User: The target is CTP synthase (glutamine hydrolyzing) from Acidobacteriota.

Target sequence: MKELWLLGDRDVRFMTHRALDAVIAQMPGNIRARWVGTDSREVARSADADGVWVVPGTPYRDNEAVYRAIERARVAGQPFLGTCGGFQYAVVEFARHVAGISDAAHAESEPDALKAVISQLPCSLVGQKRTIAVTPGTRLHRICGAAPFVGFHWCNFGVSPSFVDRLTEHGLVVSARADDAGVEAVELPGHPFYLATLFQPQVGSLDGEPLHPIIAEFVAAI

Starting binder: SRSEEIDAAIKRKRVKFAEALDEEEAALREKAEQQIEEEEARTGDKKKVKKAAKRIRRNVRKQEKKALARYQARYADFRQAMEALKRQQ

Predicted structure:
């Protein structure tokens, strides 16, 4: 039995969280997927899970616990998926600890930060769809193929263009792009499975669609 | 729209202040390297040079923190004023 953590603050009022409940119901029989609240004491033991998915829903009740869980997953080679907020926090964690931008911040929680590597988008993507262009030669390309696909969003924040070069110089691979948000997915090629997307691949599960290929490949890597 | 123009101005100011901070940090580090080179030229005692370098670099980190706080406060004041202007519509 493999343990998959959905790290986030479950709230059934959010359709994107109801979609995650549908994803849990679609897990193969060897995967036990469960919600772990960001303010739970057990988050300090996140390395004990076989995989960690930092799910949408920012700000988290305990932002620092989320950053520490992401760092542990990155350092230990633990399979990691970040979506929406999880993508945003993964970029901040990488910027701080790998790219040497120790004052890197998320503008939602630190609106006065000068080094807002995650900053307000030029227009809101709440409830919005964009065509996602996948970067050839990446894990995302192998998962999804070369054809652009539609990505669903529920966010106001994304990667600031000003920081992209600094992030990629330190090994963060941009694996997808779209209009408005720019960077839509990032990955670490030397890691067993580290992928984060701004778009939310789980939403089709709410309508009974099969697991999104990104989620299926993440689960296979656990 | 006016709201979009205000958001663009906030972003431009943040970028400008972040660039100014980067320039000030680079200047502080360059000055520190010059001071360490001057200490090397002044004395042949490698232990004294190592102690001076540690002190000089610690002072640079202190000055970097002061510069960050100064630019963040200026940006905070600007951003809050612009957000208030946006709400007056």
């Amino acid at each position: 039995m493999k343990e998959l953590w959905l790290l986030g603050d479950r709230d059934v009022r959010f359709m994107t969280h109801r979609a995650l409940d549908a994803v849990i119901a679609q897990m193969p029989g060897n995967i036990r997927a469960r919600w772990v609240g960001t303010d739970s004491r057990e988050v300090a033991r996140s390395a004990d899970a076989d995989g960690v998915w930092v799910v949408p829903g920012t700000p988290y009740r305990d932002n620092e616990a989320v950053y520490r869980a992401i760092e542990r997953a990155r350092v230990a080679g633990q399979p990691f998926l970040g979506t929406c907020g999880g993508f945003q926090y993964a970029v901040v964690e990488f910027a701080r600890h790998v790219a040497g931008i120790s004052d890197a911040a998320h503008a939602e929680s630190e609106p006065d930060a000068l080094k807002a590597v995650i900053s307000q988008l030029p227009c809101s993507l709440v409830g919005q769809k964009r065509t996602i262009a996948v970067t050839p030669g990446t894990r995302l390309h192998r998962i999804c193929g070369a054809a652009p696909f539609v990505g669903f969003h529920w966010c106001n924040f994304g990667v600031s263009p000003s920081f992209v070069d600094r992030l990629t110089e330190h090994g963060l691979v941009v694996s997808a792009r779209a209009d408005d948000a720019g960077v839509e997915a990032v990955e670490l090629p030397g890691h067993p499975f580290y992928l984060a997307t701004l778009f939310q691949p789980q939403v089709g599960s709410l309508d009974g669609e099969p697991l999104h290929p990104i989620i299926a490949e993440f689960v296979a890597a656990i | 729209s006016r709201s979009e123009e205000i958001d663009a101005a906030i972003k431009r100011k943040r970028v400008k202040f972040a660039e100014a901070l980067d320039e000030e940090e680079a200047a502080l580090r360059e000055k520190a390297e010059q001071q360490i080179e001057e200490e090397e030229a002044r004395t042949g005692d490698k232990k004294k040079v190592k102690k001076a370098a540690k002190r000089i670099r610690r002072n640079v980190r202190k000055q970097e923190k002061k510069a960050l706080a100064r630019y963040q406060a200026r940006y905070a004041d600007f951003r809050q004023a612009m957000e208030a202007l946006k709400r007056q519509q």

Reply: All structures and outcomes here are predictions from a structural model, plausible but untested by experiment.

User: What does A76->K do in the binder's second helix?

Reply: A76 has no known partner, since the starting binder cannot be placed reliably on the target. The mutant ranks about the same and is not kept. The lysine rests against target D112, but this contact between opposite charges seems insufficient alone.

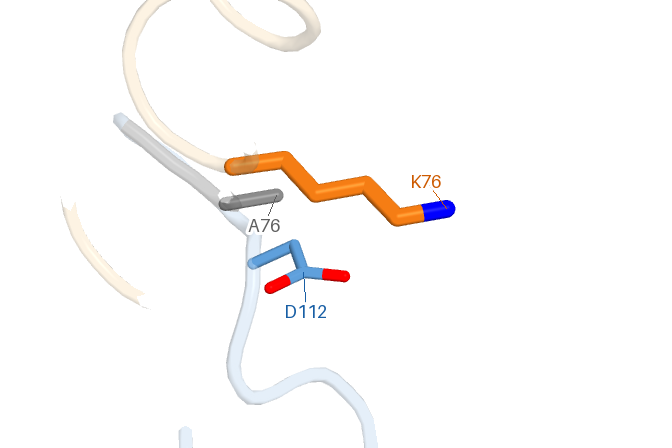
A76->K beside target D112, with the old side chain gray, the new one orange and target residues blue. In every panel, a dashed line is a polar contact in that particular model; the text goes by what most predictions agree on, which may be fewer bonds.

User: What about K11->R + V15->I in the first helix?

Reply: Neither original residue has a dependable contact. The modelled interface improves, making this the current lead. R11 grazes target Q120 and I15 grazes target S162, though such light contacts neither explain the gain nor show which mutation matters.

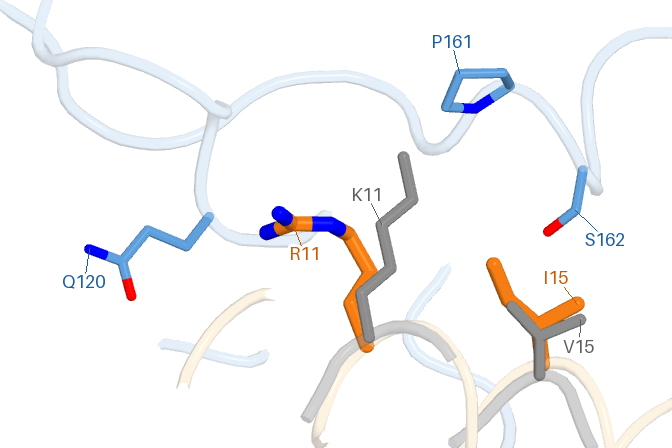
K11->R + V15->I with target Q120, P161 and S162.

User: And A18->I, a turn further along?

Reply: A18 lies against target K115. Predicted affinity increases greatly, and the mutation is carried forward. I18 packs against target L114 and F163, probably filling a hydrophobic patch that alanine is too short to cover. Binder R11 now meets target P122, and binder R14 hydrogen-bonds to target S119, although binder D22 loses its salt bridge to target K115.

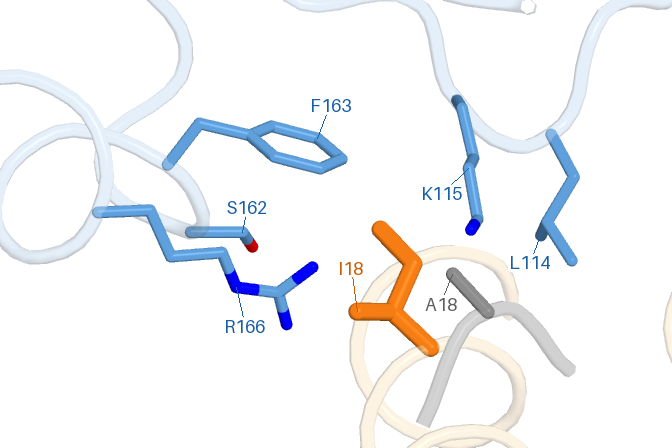
A18->I with target L114, K115, S162, F163 and R166.

User: What happens with L68->A in the second helix?

Reply: L68 sits against target D103 and K115. This mutant ranks far worse than the current lead. Alanine reaches only D103, binder R11 and R14 lose target P122 and S119, and binder E25 comes near the like-charged D103. Leucine's bulk may help hold the binder in position.

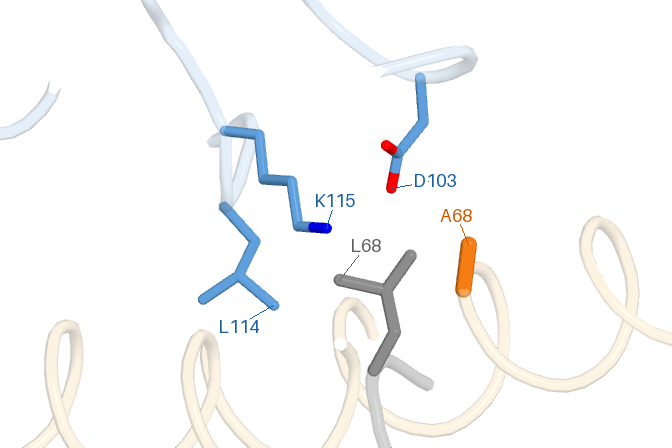
L68->A with target D103, L114 and K115.

User: How about L21->D + L68->W + A76->R?

Reply: L21 skims target L114 and K115, L68 contacts target D103 and K115, and A76 contacts target D112. The modelled interface deteriorates sharply, leaving no reliable placement. Tryptophan might crowd the site, or aspartate might be costly beside a leucine, but the causes cannot be separated.

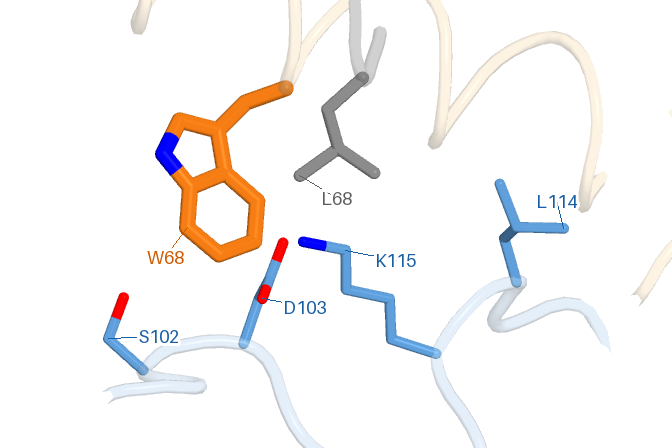
L68->W laid onto the earlier design's pose, with target S102, D103, L114 and K115.

User: And F17->I + A76->I?

Reply: F17 leans on target L114, and A76 on target D112. Predicted binding is much weaker. Both isoleucines keep those partners, but binder R11 leaves target P122, and binder R14 trades target S119 for backbone bonds. Either branched side chain could be shifting the fit.

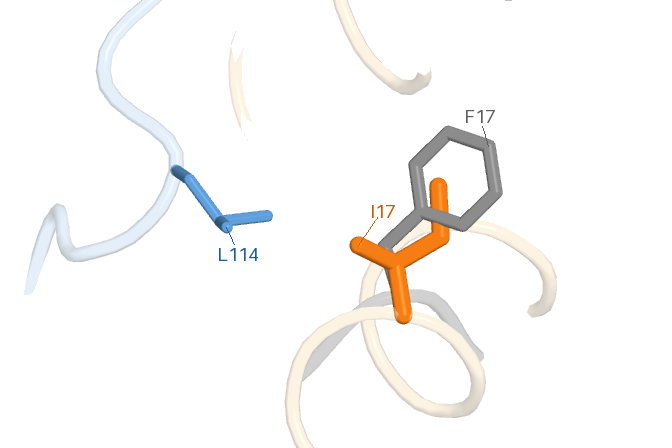
F17->I with target L114.

User: What does I15->L + D22->E + Y75->W do?

Reply: I15 brushes target S162, D22 forms a salt bridge with target R166, and Y75 lies along target D112, A113 and L114. The combination is computed to be strongly unfavorable. E22 adds a salt bridge to target K115 and W75 bonds to the D112 backbone, yet W75 loses A113 and binder I18 loses target F163. The new polar contacts apparently cannot repay the lost packing.

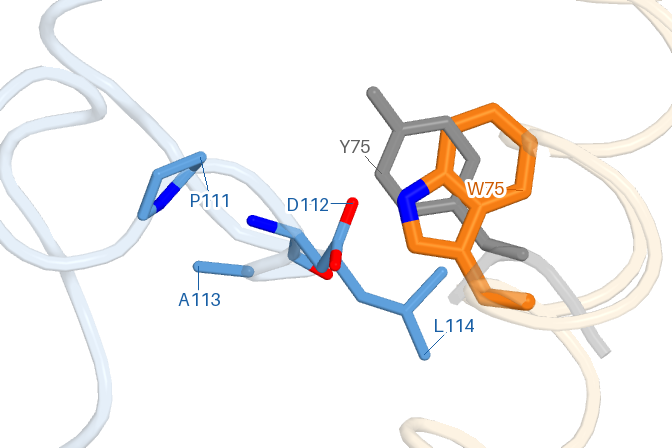
Y75->W with target P111, D112, A113 and L114.

User: What about R14->Q alone?

Reply: R14 packs against target L114 and hydrogen-bonds to target S119 and S160. Predicted affinity decreases, so arginine stays. Glutamine bonds only to the L114 backbone, probably lacking the reach for the serines.

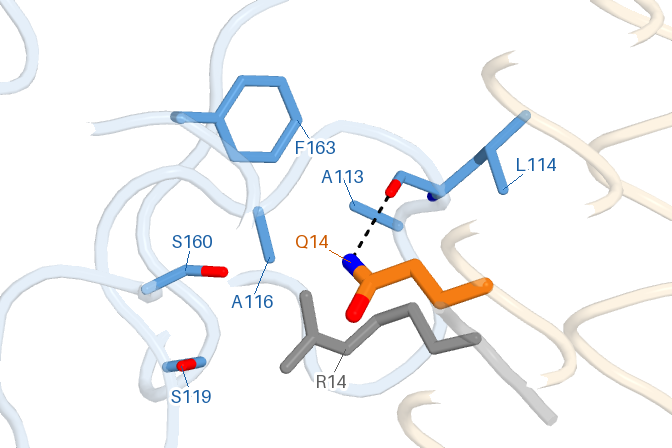
R14->Q with target A113, L114, A116, S119, S160 and F163.

User: And R61->N + Y71->F in the second helix?

Reply: R61 has no lasting target contact, and Y71 only grazes target L114. The mutant ranks better and becomes the current lead. The mutated positions' contacts are unchanged, so the cause is unclear. Elsewhere, binder D7 gains a hydrogen bond to target Q120 and binder L68 meets L114, while binder Q80 leaves target D112.

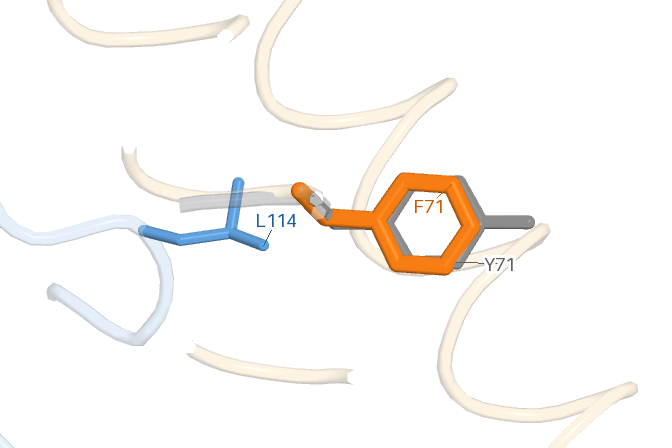
Y71->F with target L114.

User: How does R14->Q fare in this background?

Reply: Here R14 contacts target L114 and bonds to target S119. Predicted binding is far weaker. Glutamine again bonds only to the L114 backbone, while binder D7, R11 and I18 lose target Q120, P122 and S162, respectively. Arginine may steady this whole stretch of helix.

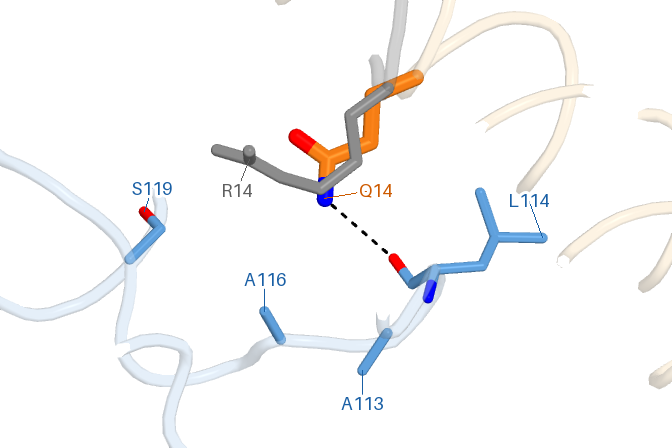
R14->Q with target A113, L114, A116 and S119.

User: What about F17->L + Y75->F + A76->K?

Reply: F17 rests on target L114, Y75 on target D112 through L114, and A76 on D112. The modelled interface improves, and all three mutations join the current lead. L17 touches L114 more lightly, while F75 and K76 keep their partners. Binder R14 now bonds to the backbone of target P111 and A113 and packs against target A116. That arrangement may help, as may lysine's charge beside D112, but no mutation can be credited alone.

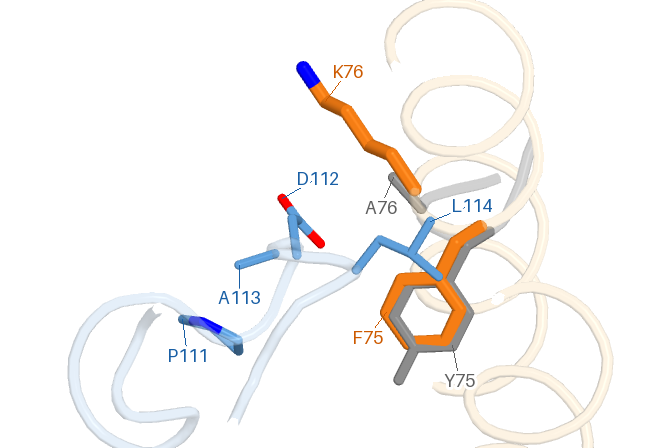
Y75->F + A76->K with target P111, D112, A113 and L114.

User: And R14->Y?

Reply: R14 holds the backbone of target P111 and A113 and lies against target L114 and A116. The mutant ranks much worse and cannot be placed with confidence. A rigid, neutral ring probably cannot reproduce arginine's fan of hydrogen bonds.

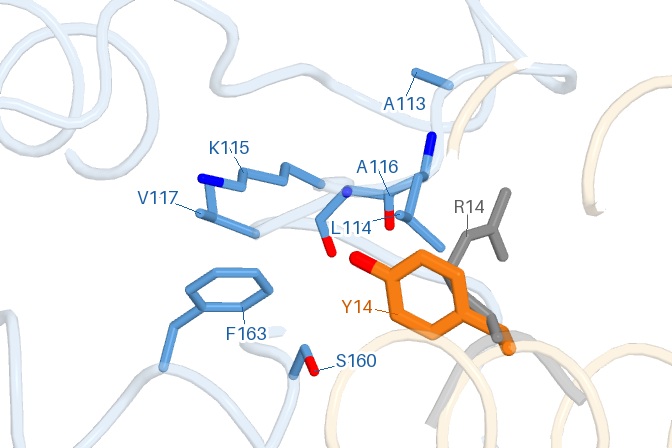
R14->Y laid onto the earlier design's pose, with target A113 through V117, S160 and F163.

User: What happens with F75->Y + Q80->K?

Reply: F75 covers target D112 through L114, and Q80 hydrogen-bonds to D112 in the current lead. The pair is computed to be unfavorable. Y75 keeps the packing, but K80 only brushes D112, and binder R14 leaves the target backbone for S119. Either loss of hydrogen bonding could contribute.

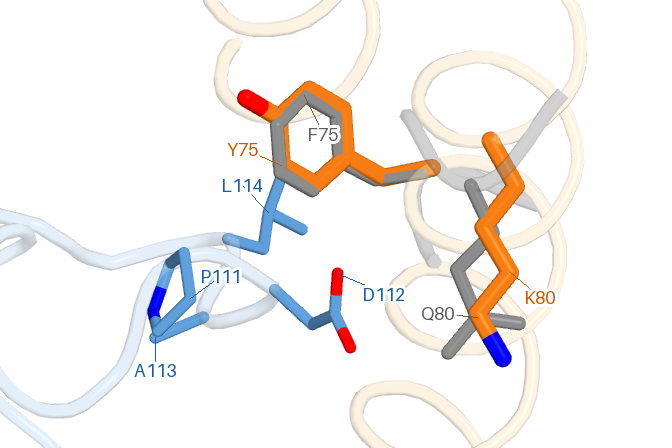
F75->Y + Q80->K with target P111, D112, A113 and L114.

User: And R14->Q + I15->T + F75->Y?

Reply: R14 engages target P111, A113, L114 and A116, I15 skims target S162, and F75 lines target D112 through L114. Predicted affinity decreases. T15 and Y75 keep their partners, but Q14 bonds only to the A113 and L114 backbone, and binder D7 loses target Q120. The earlier mutants make glutamine a likely contributor.

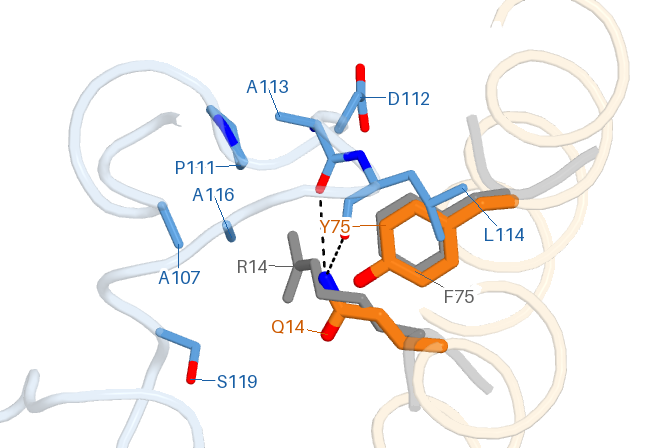
R14->Q + F75->Y with target A107, P111 through L114, A116 and S119.

User: What about L17->Q + F71->H?

Reply: Both original residues touch target L114 only lightly. Predicted binding is essentially unchanged, and the current lead stays. Q17 packs against L114 and H71 grazes it, suggesting that these edge positions tolerate polar side chains.

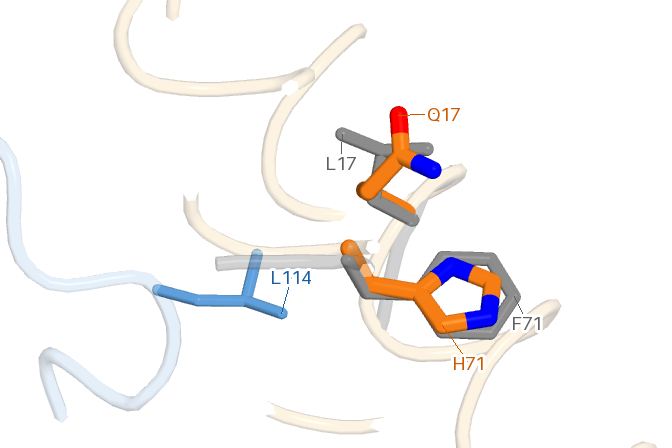
L17->Q + F71->H with target L114.

User: And R14->K + Q72->E?

Reply: R14 bonds to the backbone of target P111 and A113, while Q72 bonds to that of target D112 and L114 and packs against A113. The modelled interface deteriorates. K14 makes only glancing contacts, suggesting that positive charge alone is insufficient. E72 keeps the L114 bond but loses the one to D112, plausibly because glutamate cannot donate a hydrogen bond. Their separate costs are unknown.

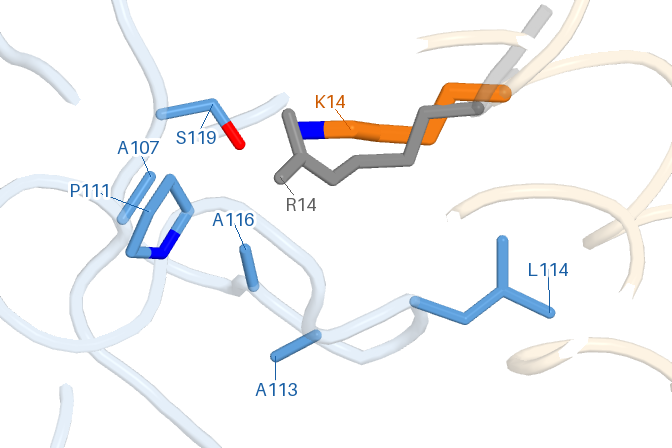
R14->K with target A107, P111, A113, L114, A116 and S119.

User: Which design is best overall, and what does this target want?

Reply: The best carries K11->R + V15->I + F17->L + A18->I + R61->N + Y71->F + Y75->F + A76->K. It ranks far better than the start, with a confidently modelled interface.

Final binder: SRSEEIDAAIRRKRIKLIEALDEEEAALREKAEQQIEEEEARTGDKKKVKKAAKRIRRNVNKQEKKALARFQARFKDFRQAMEALKRQQ

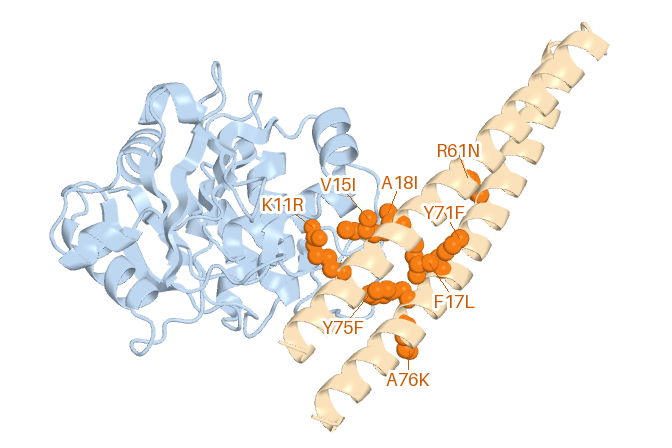
The whole final complex, with the target pale blue, the binder pale orange and side chains that differ from the start as orange spheres.

The predictions favor two helices gripping the target loop from P111 to A116. The clearest preferences are a bulky hydrophobe, isoleucine, at binder position 18 against target L114 and F163, and arginine at binder position 14 to bond with the loop's backbone. Nearby, binder D7, R11 and D22 meet target Q120, P122 and R166, respectively.

On the second helix, the favored design uses a hydrogen-bond donor, Q72, for the loop's backbone and an aromatic ring, F75, along the loop. Binder K76, R79 and Q80 surround target D112 with positive or polar groups, R79 forming a salt bridge. These individual preferences are less certain.

The predictions argue against replacing binder R14 or shrinking binder L68 to alanine, even though L68 is not a main contact in the final model. Tryptophan at binder position 68 or 75 is suspect, though seen only in combinations, as is gaining a salt bridge at the expense of hydrophobic packing.